# Substitutions in a nanobody designed against thymidine kinase

The target, thymidine kinase: MAQLFFRYGAMSSGKTIEILKVAHNYEAQGRKIALMTSGLDNRSGVGTVASRIGIHRKAIPITEEMDLFEYIKEMNNHDLADGDGKLACVLIDEAQFLKRHHVLECAKIVDEFNIPVMTFGLKNDFQNHLFEGSENLLIFADKIEEMKTICHYCGHKATMNLRINNGKPVYEGEQVQIGGDESYYPVCRYHYFHPNVVR

The starting nanobody: QVQLVESGGGLVQAGGSLRLSCAASGFTISRYDTWWYRQAPGKEREWVAAIFWVRNLTWYADSVKGRFTISRDNAKNTVYLQMNSLKPEDTAVYYCNVYDSASGRGPPEYWGQGTQVTVSA

Computed backbone of the complex, before any changes:
């Protein structure tokens, strides 16, 4: 039985590399996948899944109004008509930005087409609130997995993202900030509250 | 022989309009996603608009939203980029490319000569 997966981690947890690896593995076997992203930043390339090491792949942009079930249904029907067989997998990057209806549509793709849907994203924002997509994936996914990375300051497990603007930590503001001088670093809970403190 | 040919560029005054064409031969363009890119002298190539073959999903760069419209004519095997309210910063060579988002494959990816758009103040 196909499953709905949610794989989450802090920044630099290797989510994008894993997505590209999974896509490659299916395609090396002659299978088709659908790669989608709900990323908000258009300046570096809409519909692109890019790793920090410069590997890029075009992806289908997920809009707020888009019905993922109907989109995948139509794509899959064309593949069957062309003799390619059904889609082997749906991969979704930036899944924290999905709406609740998108998550339910992912479940419907799994349940009705028996096609695995693998979602990748953040769990919590820089203020440590859940993103809408992450909250709903924690509810509706069949498999939930943390992808680990290390704290920027101490090397222990990072579970949070610290927002830095002009060298100073930022703990208030918009859940999503595009542009400007802000940077995000994966951190443990201690260093979220105590950046730059040596222990 | 797979080929994409861009046309429709030219010199236009700010506030004017142009319609670019991306004509395909050797394959059916409606089976692929079509991407428009542009490159100004001394700058990196940037995407502008895309039309996806499934459900005709369209997507635009923020710099062109509301001014540019991408569309497809299946009978002519051609994708169009209608550019309205043109600004001097839209001056660039415009290219089209195709890609199949479902397989990571498509016709051989290559960049032709493109079509020059020049917007005078």
């Amino acid at each position: 039985m196909a499953q709905l997966f949610f794989r989450y981690g802090a920044m630099s947890s290797g989510k994008t590399i894993e997505i590209l690896k999974v896509a490659h593995n299916y395609e090396a076997q002659g299978r088709k996948i659908a790669l989608m992203t709900s990323g908000l930043d258009n300046r570096s390339g809409v519909g692109t899944v890019a790793s920090r090491i410069g590997i890029h792949r075009k992806a289908i942009p997920i809009t707020e109004e888009m019905d993922l079930f109907e989109y995948i249904k139509e794509m899959n029907n064309h593949d069957l008509a062309d003799g390619d067989g059904k889609l082997a997998c749906v991969l979704i990057d930036e899944a924290q930005f999905l709406k609740r209806h998108h998550v339910l549509e992912c479940a419907k793709i799994v349940d009705e087409f028996n096609i695995p849907v693998m979602t990748f994203g953040l769990k919590n924002d820089f203020q440590n609130h859940l993103f809408e997509g992450s909250e709903n994936l924690l509810i509706f996914a069949d498999k939930i997995e943390e992808m680990k990375t290390i704290c920027h300051y101490c090397g222990h497990k990072a579970t949070m993202n610290l927002r830095i603007n002009n060298g100073k930590p930022v703990y208030e503001g918009e859940q999503v900030q595009i542009g400007g001088d802000e940077s995000y670093y994966p951190v443990c809970r201690y260093h979220y509250f105590h950046p730059n403190v040596v222990r | 022989q797979v080929q994409l040919v861009e046309s429709g560029g030219g010199l236009v005054q700010a506030g004017g309009s142009l319609r670019l064409s991306c004509a395909a031969s050797g394959f059916t363009i409606s089976r692929y996603d079509t991407w428009w890119y542009r490159q100004a002298p001394g700058k990196e190539r940037e995407w502008v608009a895309a039309i996806f073959w499934v459900r005709n999903l369209t997507w635009y760069a923020d710099s062109v939203k509301g001014r540019f419209t991408i569309s497809r004519d299946n009978a002519k095997n051609t994708v169009y980029l209608q550019m309205n309210s043109l600004k001097p910063e839209d001056t660039a060579v415009y290219y089209c490319n195709v890609y199949d988002s479902a397989s990571g494959r498509g016709p051989p990816e290559y960049w032709g000569q493109g079509t020059q758009v020049t917007v005078s103040a």

The site ran along a target strand carrying Arg57 and Lys58, through a loop with Ile60, Pro61, Thr63 and Met66, to a helical surface stretching from Glu70 to Asp82. Lys32, Ile33 and Val46 lay on neighbouring loops.

All structures and binding effects here were computed, not measured, and may be mistaken. Numbering is sequential along each chain, with no antibody scheme. A script chose the substitutions, and each mutant was compared with the parent sequence, the best design up to that point.

## Phenylalanine 52 to tyrosine, tyrosine 99 to isoleucine, alanine 102 to leucine

This mutant was far less likely to bind, by the model. In the parent, the nanobody's Phe52 had rested on target Ile60 and Pro61, its Tyr99 had hydrogen-bonded to Arg57 and lain along Lys58, and its Ala102 had met Ile33 and Met75. The mutant could not be placed reliably, so no single substitution could be blamed.

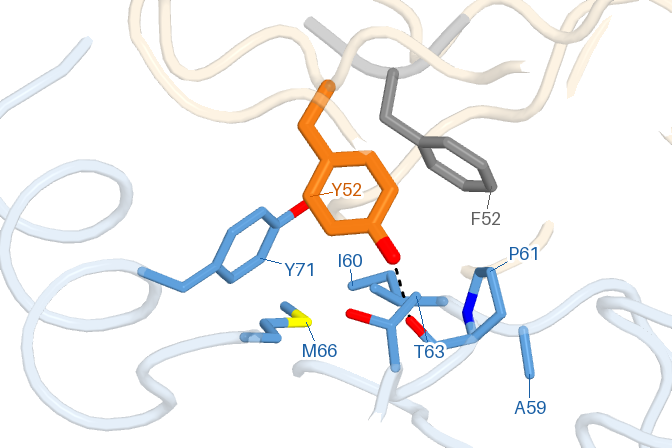
Phenylalanine 52 to tyrosine near target Ile60 and Pro61, with the old side chain gray, the new one orange and target residues blue. Here and below, any dashes link polar atoms that lie close in one sampled model; the text follows the consensus of the predictions, so the two can differ.

## Phenylalanine 52 to leucine

Leucine at 52 was predicted to be very harmful, and the model found no convincing pose. Leucine is hydrophobic too, so the loss suggested that target Ile60 and Pro61 suited the broad, flat face of a ring.

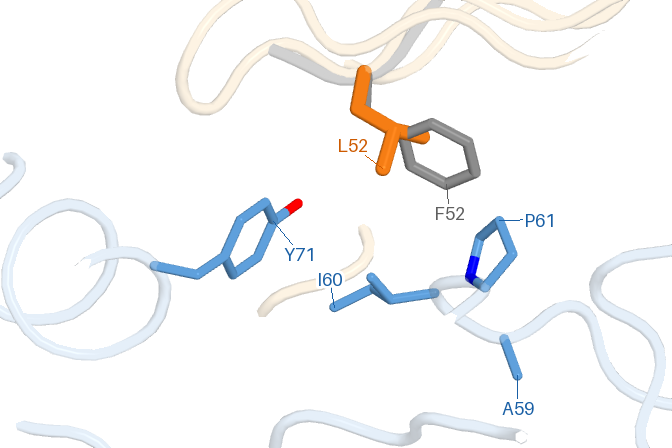
Phenylalanine 52 to leucine beside target Ile60, Pro61 and Tyr71.

## Arginine 31 to threonine, leucine 57 to alanine, serine 103 to aspartate

These substitutions were expected to hurt badly. Threonine could not reproduce Arg31's salt bridge to target Asp82, and alanine offered less surface than Leu57 to Pro61, Met66 and Tyr71. Aspartate put a negative charge where Ser103 had touched target Lys32. With the pose uncertain, their effects could not be separated.

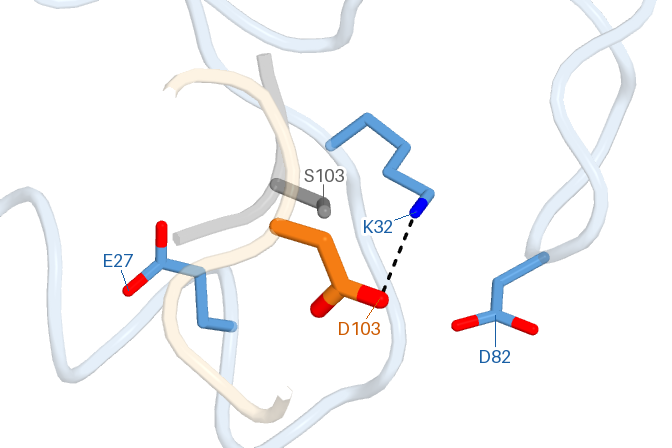
Serine 103 to aspartate near target Glu27, Lys32 and Asp82.

## Valine 54 to phenylalanine

The model made binding much less likely with phenylalanine at 54. Valine had nestled against Tyr71, Glu74 and Met75 on the target helix. The ring was probably too bulky there, though no dependable pose emerged to confirm a clash.

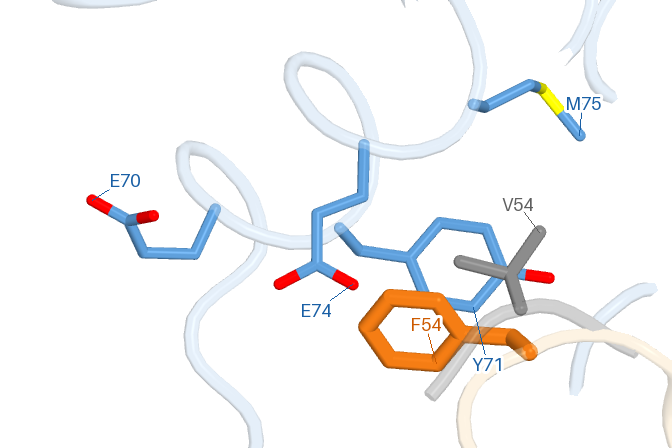
Valine 54 to phenylalanine beside target Tyr71, Glu74 and Met75.

## Tryptophan 35 to tyrosine, tyrosine 99 to arginine, glycine 104 to alanine

A large loss of binding was predicted for this trio. The nanobody's Trp35 had covered target Val46, Gly47 and Lys58, while its Gly104 only grazed Glu27 and Arg57. Arginine at 99 might have been repelled by target Arg57 and Lys58, but the mutant had no trustworthy pose, and the starting design remained the parent.

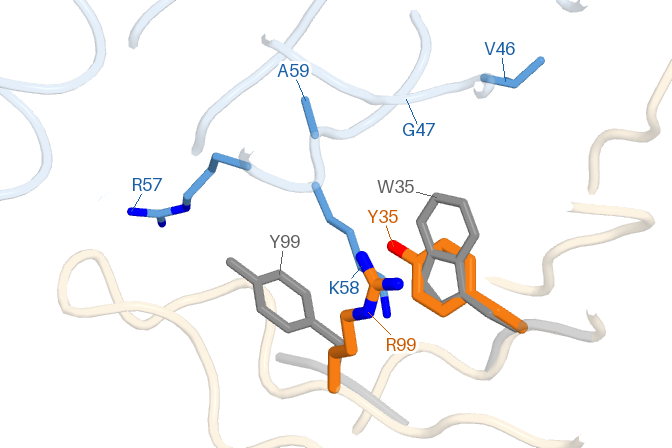
Tryptophan 35 to tyrosine and tyrosine 99 to arginine, laid onto the parent's pose, near target Val46, Arg57 and Lys58.

## Alanine 102 to histidine, serine 103 to glycine

This pair was predicted to be helpful and became the parent sequence. Alanine had touched target Met75 and made a backbone hydrogen bond with Ile33. Histidine lost that bond but kept Met75, reached Lys32 and hydrogen-bonded to Asp79, its polar ring suiting this mix of charged and greasy neighbours.

Gly103 only brushed Lys32, where serine had packed, and the nanobody's Arg105 gained a salt bridge to target Asp84. Glycine may have let CDR3 settle differently, but neither substitution was tested alone.

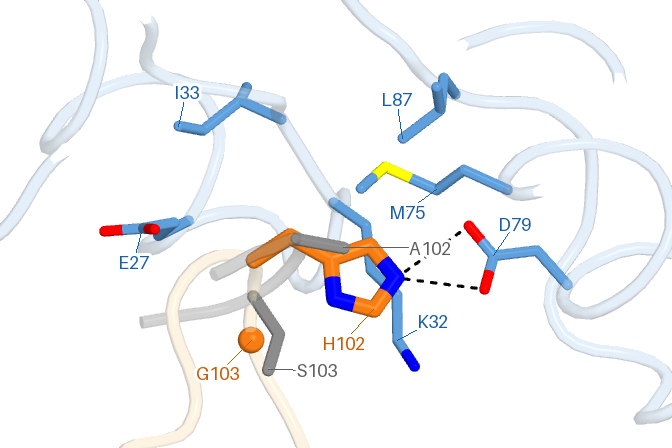
Alanine 102 to histidine and serine 103 to glycine near target Lys32, Met75 and Asp79.

## Leucine 57 to tyrosine

Tyrosine at 57 was expected to hurt. Like leucine, it touched target Met66 and Tyr71, but it lost Pro61 and gained no hydrogen bond. The salt bridge from nanobody Arg105 to Asp84 also disappeared. In this setting the ring seemed to add bulk without finding a partner for its hydroxyl.

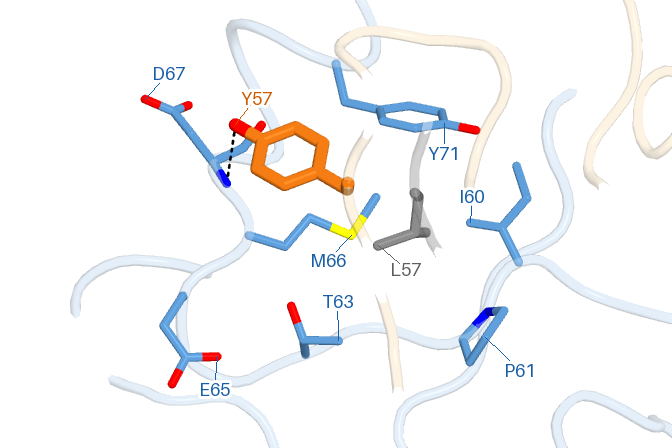
Leucine 57 to tyrosine near target Pro61, Met66 and Tyr71.

## Tryptophan 59 to phenylalanine

With phenylalanine at 59, the nanobody was more likely to bind, by the model, and this substitution was carried forward. Tryptophan had lain on target Val46 and Pro61; the smaller ring kept both and added Thr63, perhaps by fitting closer to the loop. Elsewhere, nanobody Arg31 gained packing and a hydrogen bond with His78, while Arg55 lost Glu70 and Leu57 lost Pro61.

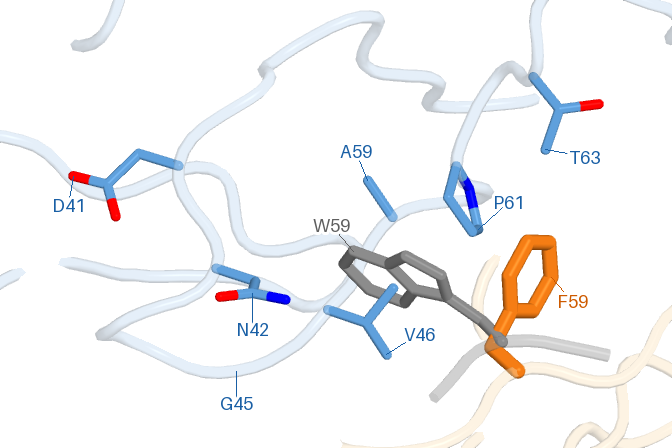
Tryptophan 59 to phenylalanine beside target Val46, Pro61 and Thr63.

## Arginine 55 to leucine, leucine 57 to tyrosine, phenylalanine 59 to valine

Together these were expected to help, and the mutant became the parent. Leu55 gave up arginine's salt bridge to target Glu74 and its contact with Tyr71, simply leaning on Glu74. Val59 kept Pro61 and Thr63 but let go of Val46.

Tyr57 retained Met66 and Tyr71, added Ile60, and now hydrogen-bonded to Thr63 and to the backbone at Pro61 and Thr63. The nanobody's His102 also bonded to the Ile33 backbone.

So why did tyrosine fare differently this time? The smaller valine at 59 may have made room for it against the target loop. That was an inference, since position 55 changed as well.

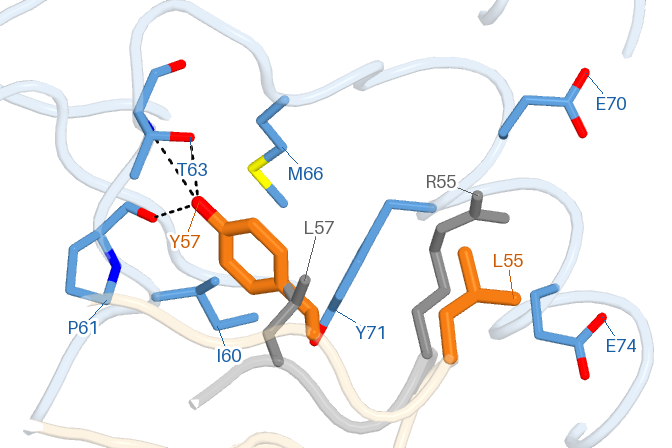
Leucine 57 to tyrosine and arginine 55 to leucine near target Pro61, Thr63, Tyr71 and Glu74.

## Tyrosine 57 to proline, serine 101 to glutamine

The model judged this pair very harmful. Proline still touched target Met66 and Tyr71 but lost Ile60 and tyrosine's hydrogen bonds, and it may have strained CDR2. Gln101 gained Ile60 and a hydrogen bond from its backbone to Arg57, where serine had only skimmed Ile33 and Arg57. The losses at nanobody position 57 seemed the likelier cause.

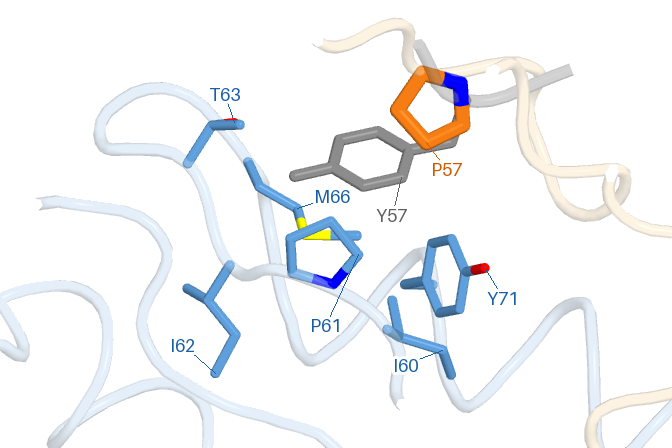
Tyrosine 57 to proline beside target Pro61, Thr63, Met66 and Tyr71.

## Tyrosine 57 to alanine, tyrosine 99 to asparagine

Replacing both tyrosines made binding far less likely, by the model. Ala57 kept only target Tyr71, abandoning the loop. Asn99 still touched Lys58 but lost the hydrogen bond to its backbone, and nanobody His102 lost its bond to Ile33. Both shorter side chains probably fell short of their partners, though their shares of the damage were unknown.

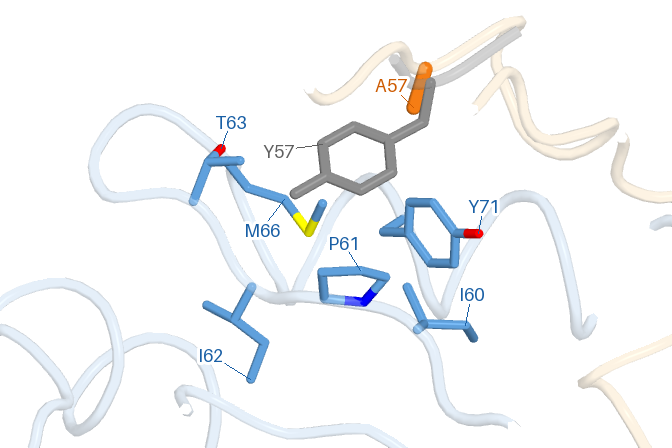
Tyrosine 57 to alanine near target Ile60, Pro61, Thr63 and Tyr71.

## Phenylalanine 52 to leucine, in the Tyr57 parent

Leucine at 52 was predicted to be harmful here too, though less severely. It kept target Pro61 but traded Ile60 for Tyr71. The nanobody's Tyr57 also lost Ile60 and its bonds to the Pro61 and Thr63 backbone, bonding to the Asp67 backbone instead. Phe52 therefore appeared both to cover the loop and to position its neighbour.

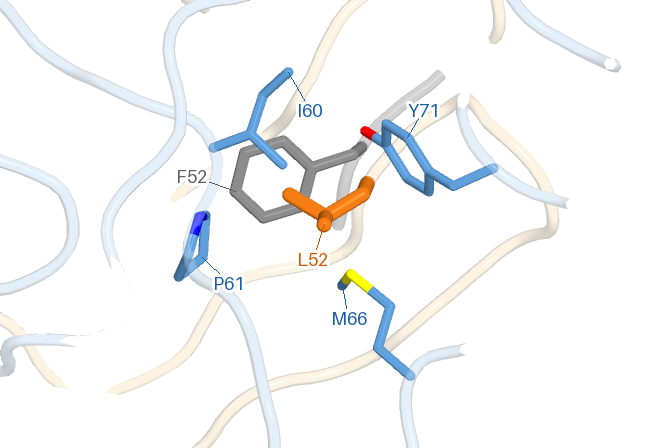
Phenylalanine 52 to leucine near target Ile60, Pro61, Met66 and Tyr71.

## Tyrosine 99 to proline

Proline at 99 was expected to hurt. It still touched target Lys58 but lost the hydrogen bond to its backbone, and the pose shifted. Nanobody His102 then lost Met75 and its bonds to Ile33 and Asp79. Tyr99 may have been anchoring CDR3, a job that a short, rigid proline could not take over.

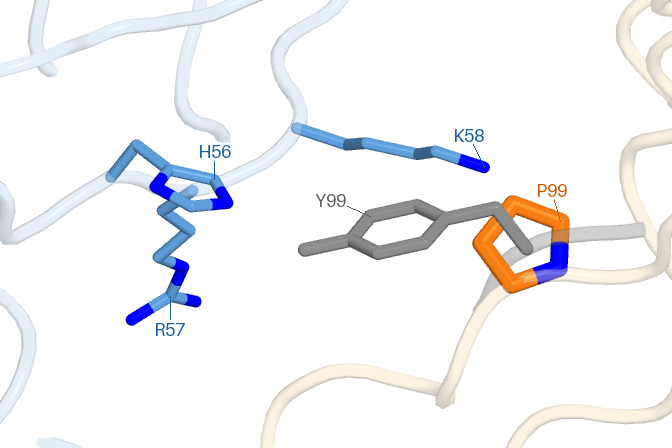
Tyrosine 99 to proline beside target Arg57 and Lys58.

## Glycine 103 to proline

This substitution was predicted to be harmless but no improvement, so glycine stayed. Glycine had grazed target Lys32, and proline made only glancing contact with Glu27, Lys32 and Arg57. Apparently this parent did not depend on glycine's flexibility there.

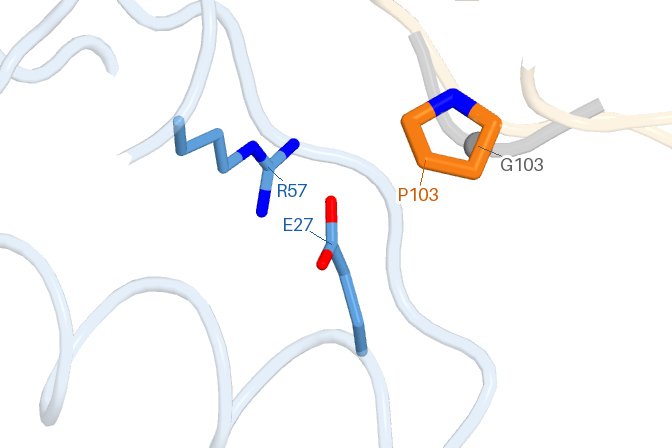
Glycine 103 to proline near target Glu27 and Arg57.

## Leucine 55 to isoleucine

Isoleucine at 55 left the nanobody less likely to bind, by the model, and leucine was retained. It kept leucine's contact with target Glu74 and even added Tyr71, so the contacts did not explain the loss.

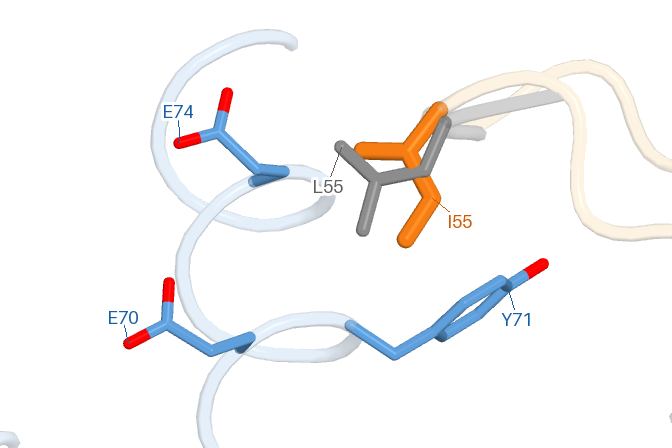
Leucine 55 to isoleucine beside target Glu70, Tyr71 and Glu74.

## The resulting design

The best design overall carried Leu55, Tyr57, Val59, His102 and Gly103. Its modelled interface was confident, and it was predicted to be far more likely to bind than the starting nanobody.

Its sequence: QVQLVESGGGLVQAGGSLRLSCAASGFTISRYDTWWYRQAPGKEREWVAAIFWVLNYTVYADSVKGRFTISRDNAKNTVYLQMNSLKPEDTAVYYCNVYDSHGGRGPPEYWGQGTQVTVSA

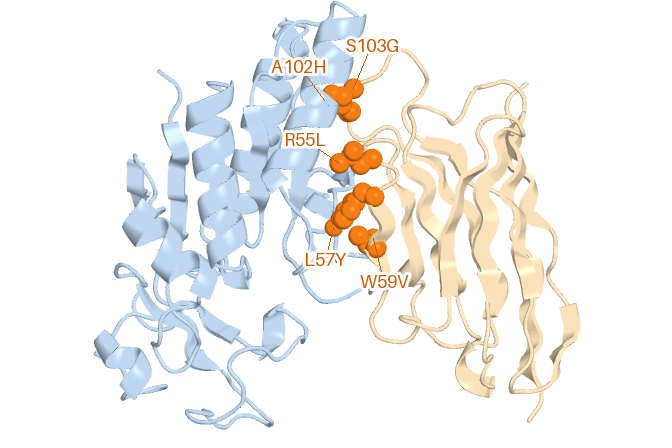
The final complex, with the target pale blue, the nanobody pale orange and side chains that differ from the start as orange spheres.

## What the predictions favored

Against the target's Ile60 to Met66 loop, the predictions favored a close-fitting CDR2: aromatic Phe52 on Ile60 and Pro61, and Tyr57 hydrogen-bonding at Pro61 and Thr63. That tyrosine was favored only in company with the smaller Val59 and Leu55. The target helix suited compact, hydrophobic Val54, and the salt bridge to Glu74 could be given up.

In CDR3, the favored design placed Tyr99 along target Lys58 and a polar ring, His102, between Lys32, Met75 and Asp79, while position 103 accepted glycine or proline. Nanobody Trp35, Tyr37 and Glu109 also gathered around Lys58, and Arg31 and Arg105 paired with Asp82 and Asp84, though none of these was tested alone.

The predictions argued against leucine at 52, a bulky ring at 54, isoleucine at 55 and proline at 99, and, less directly, against shortening Tyr57. Above all, they favored choosing neighbouring CDR2 side chains together.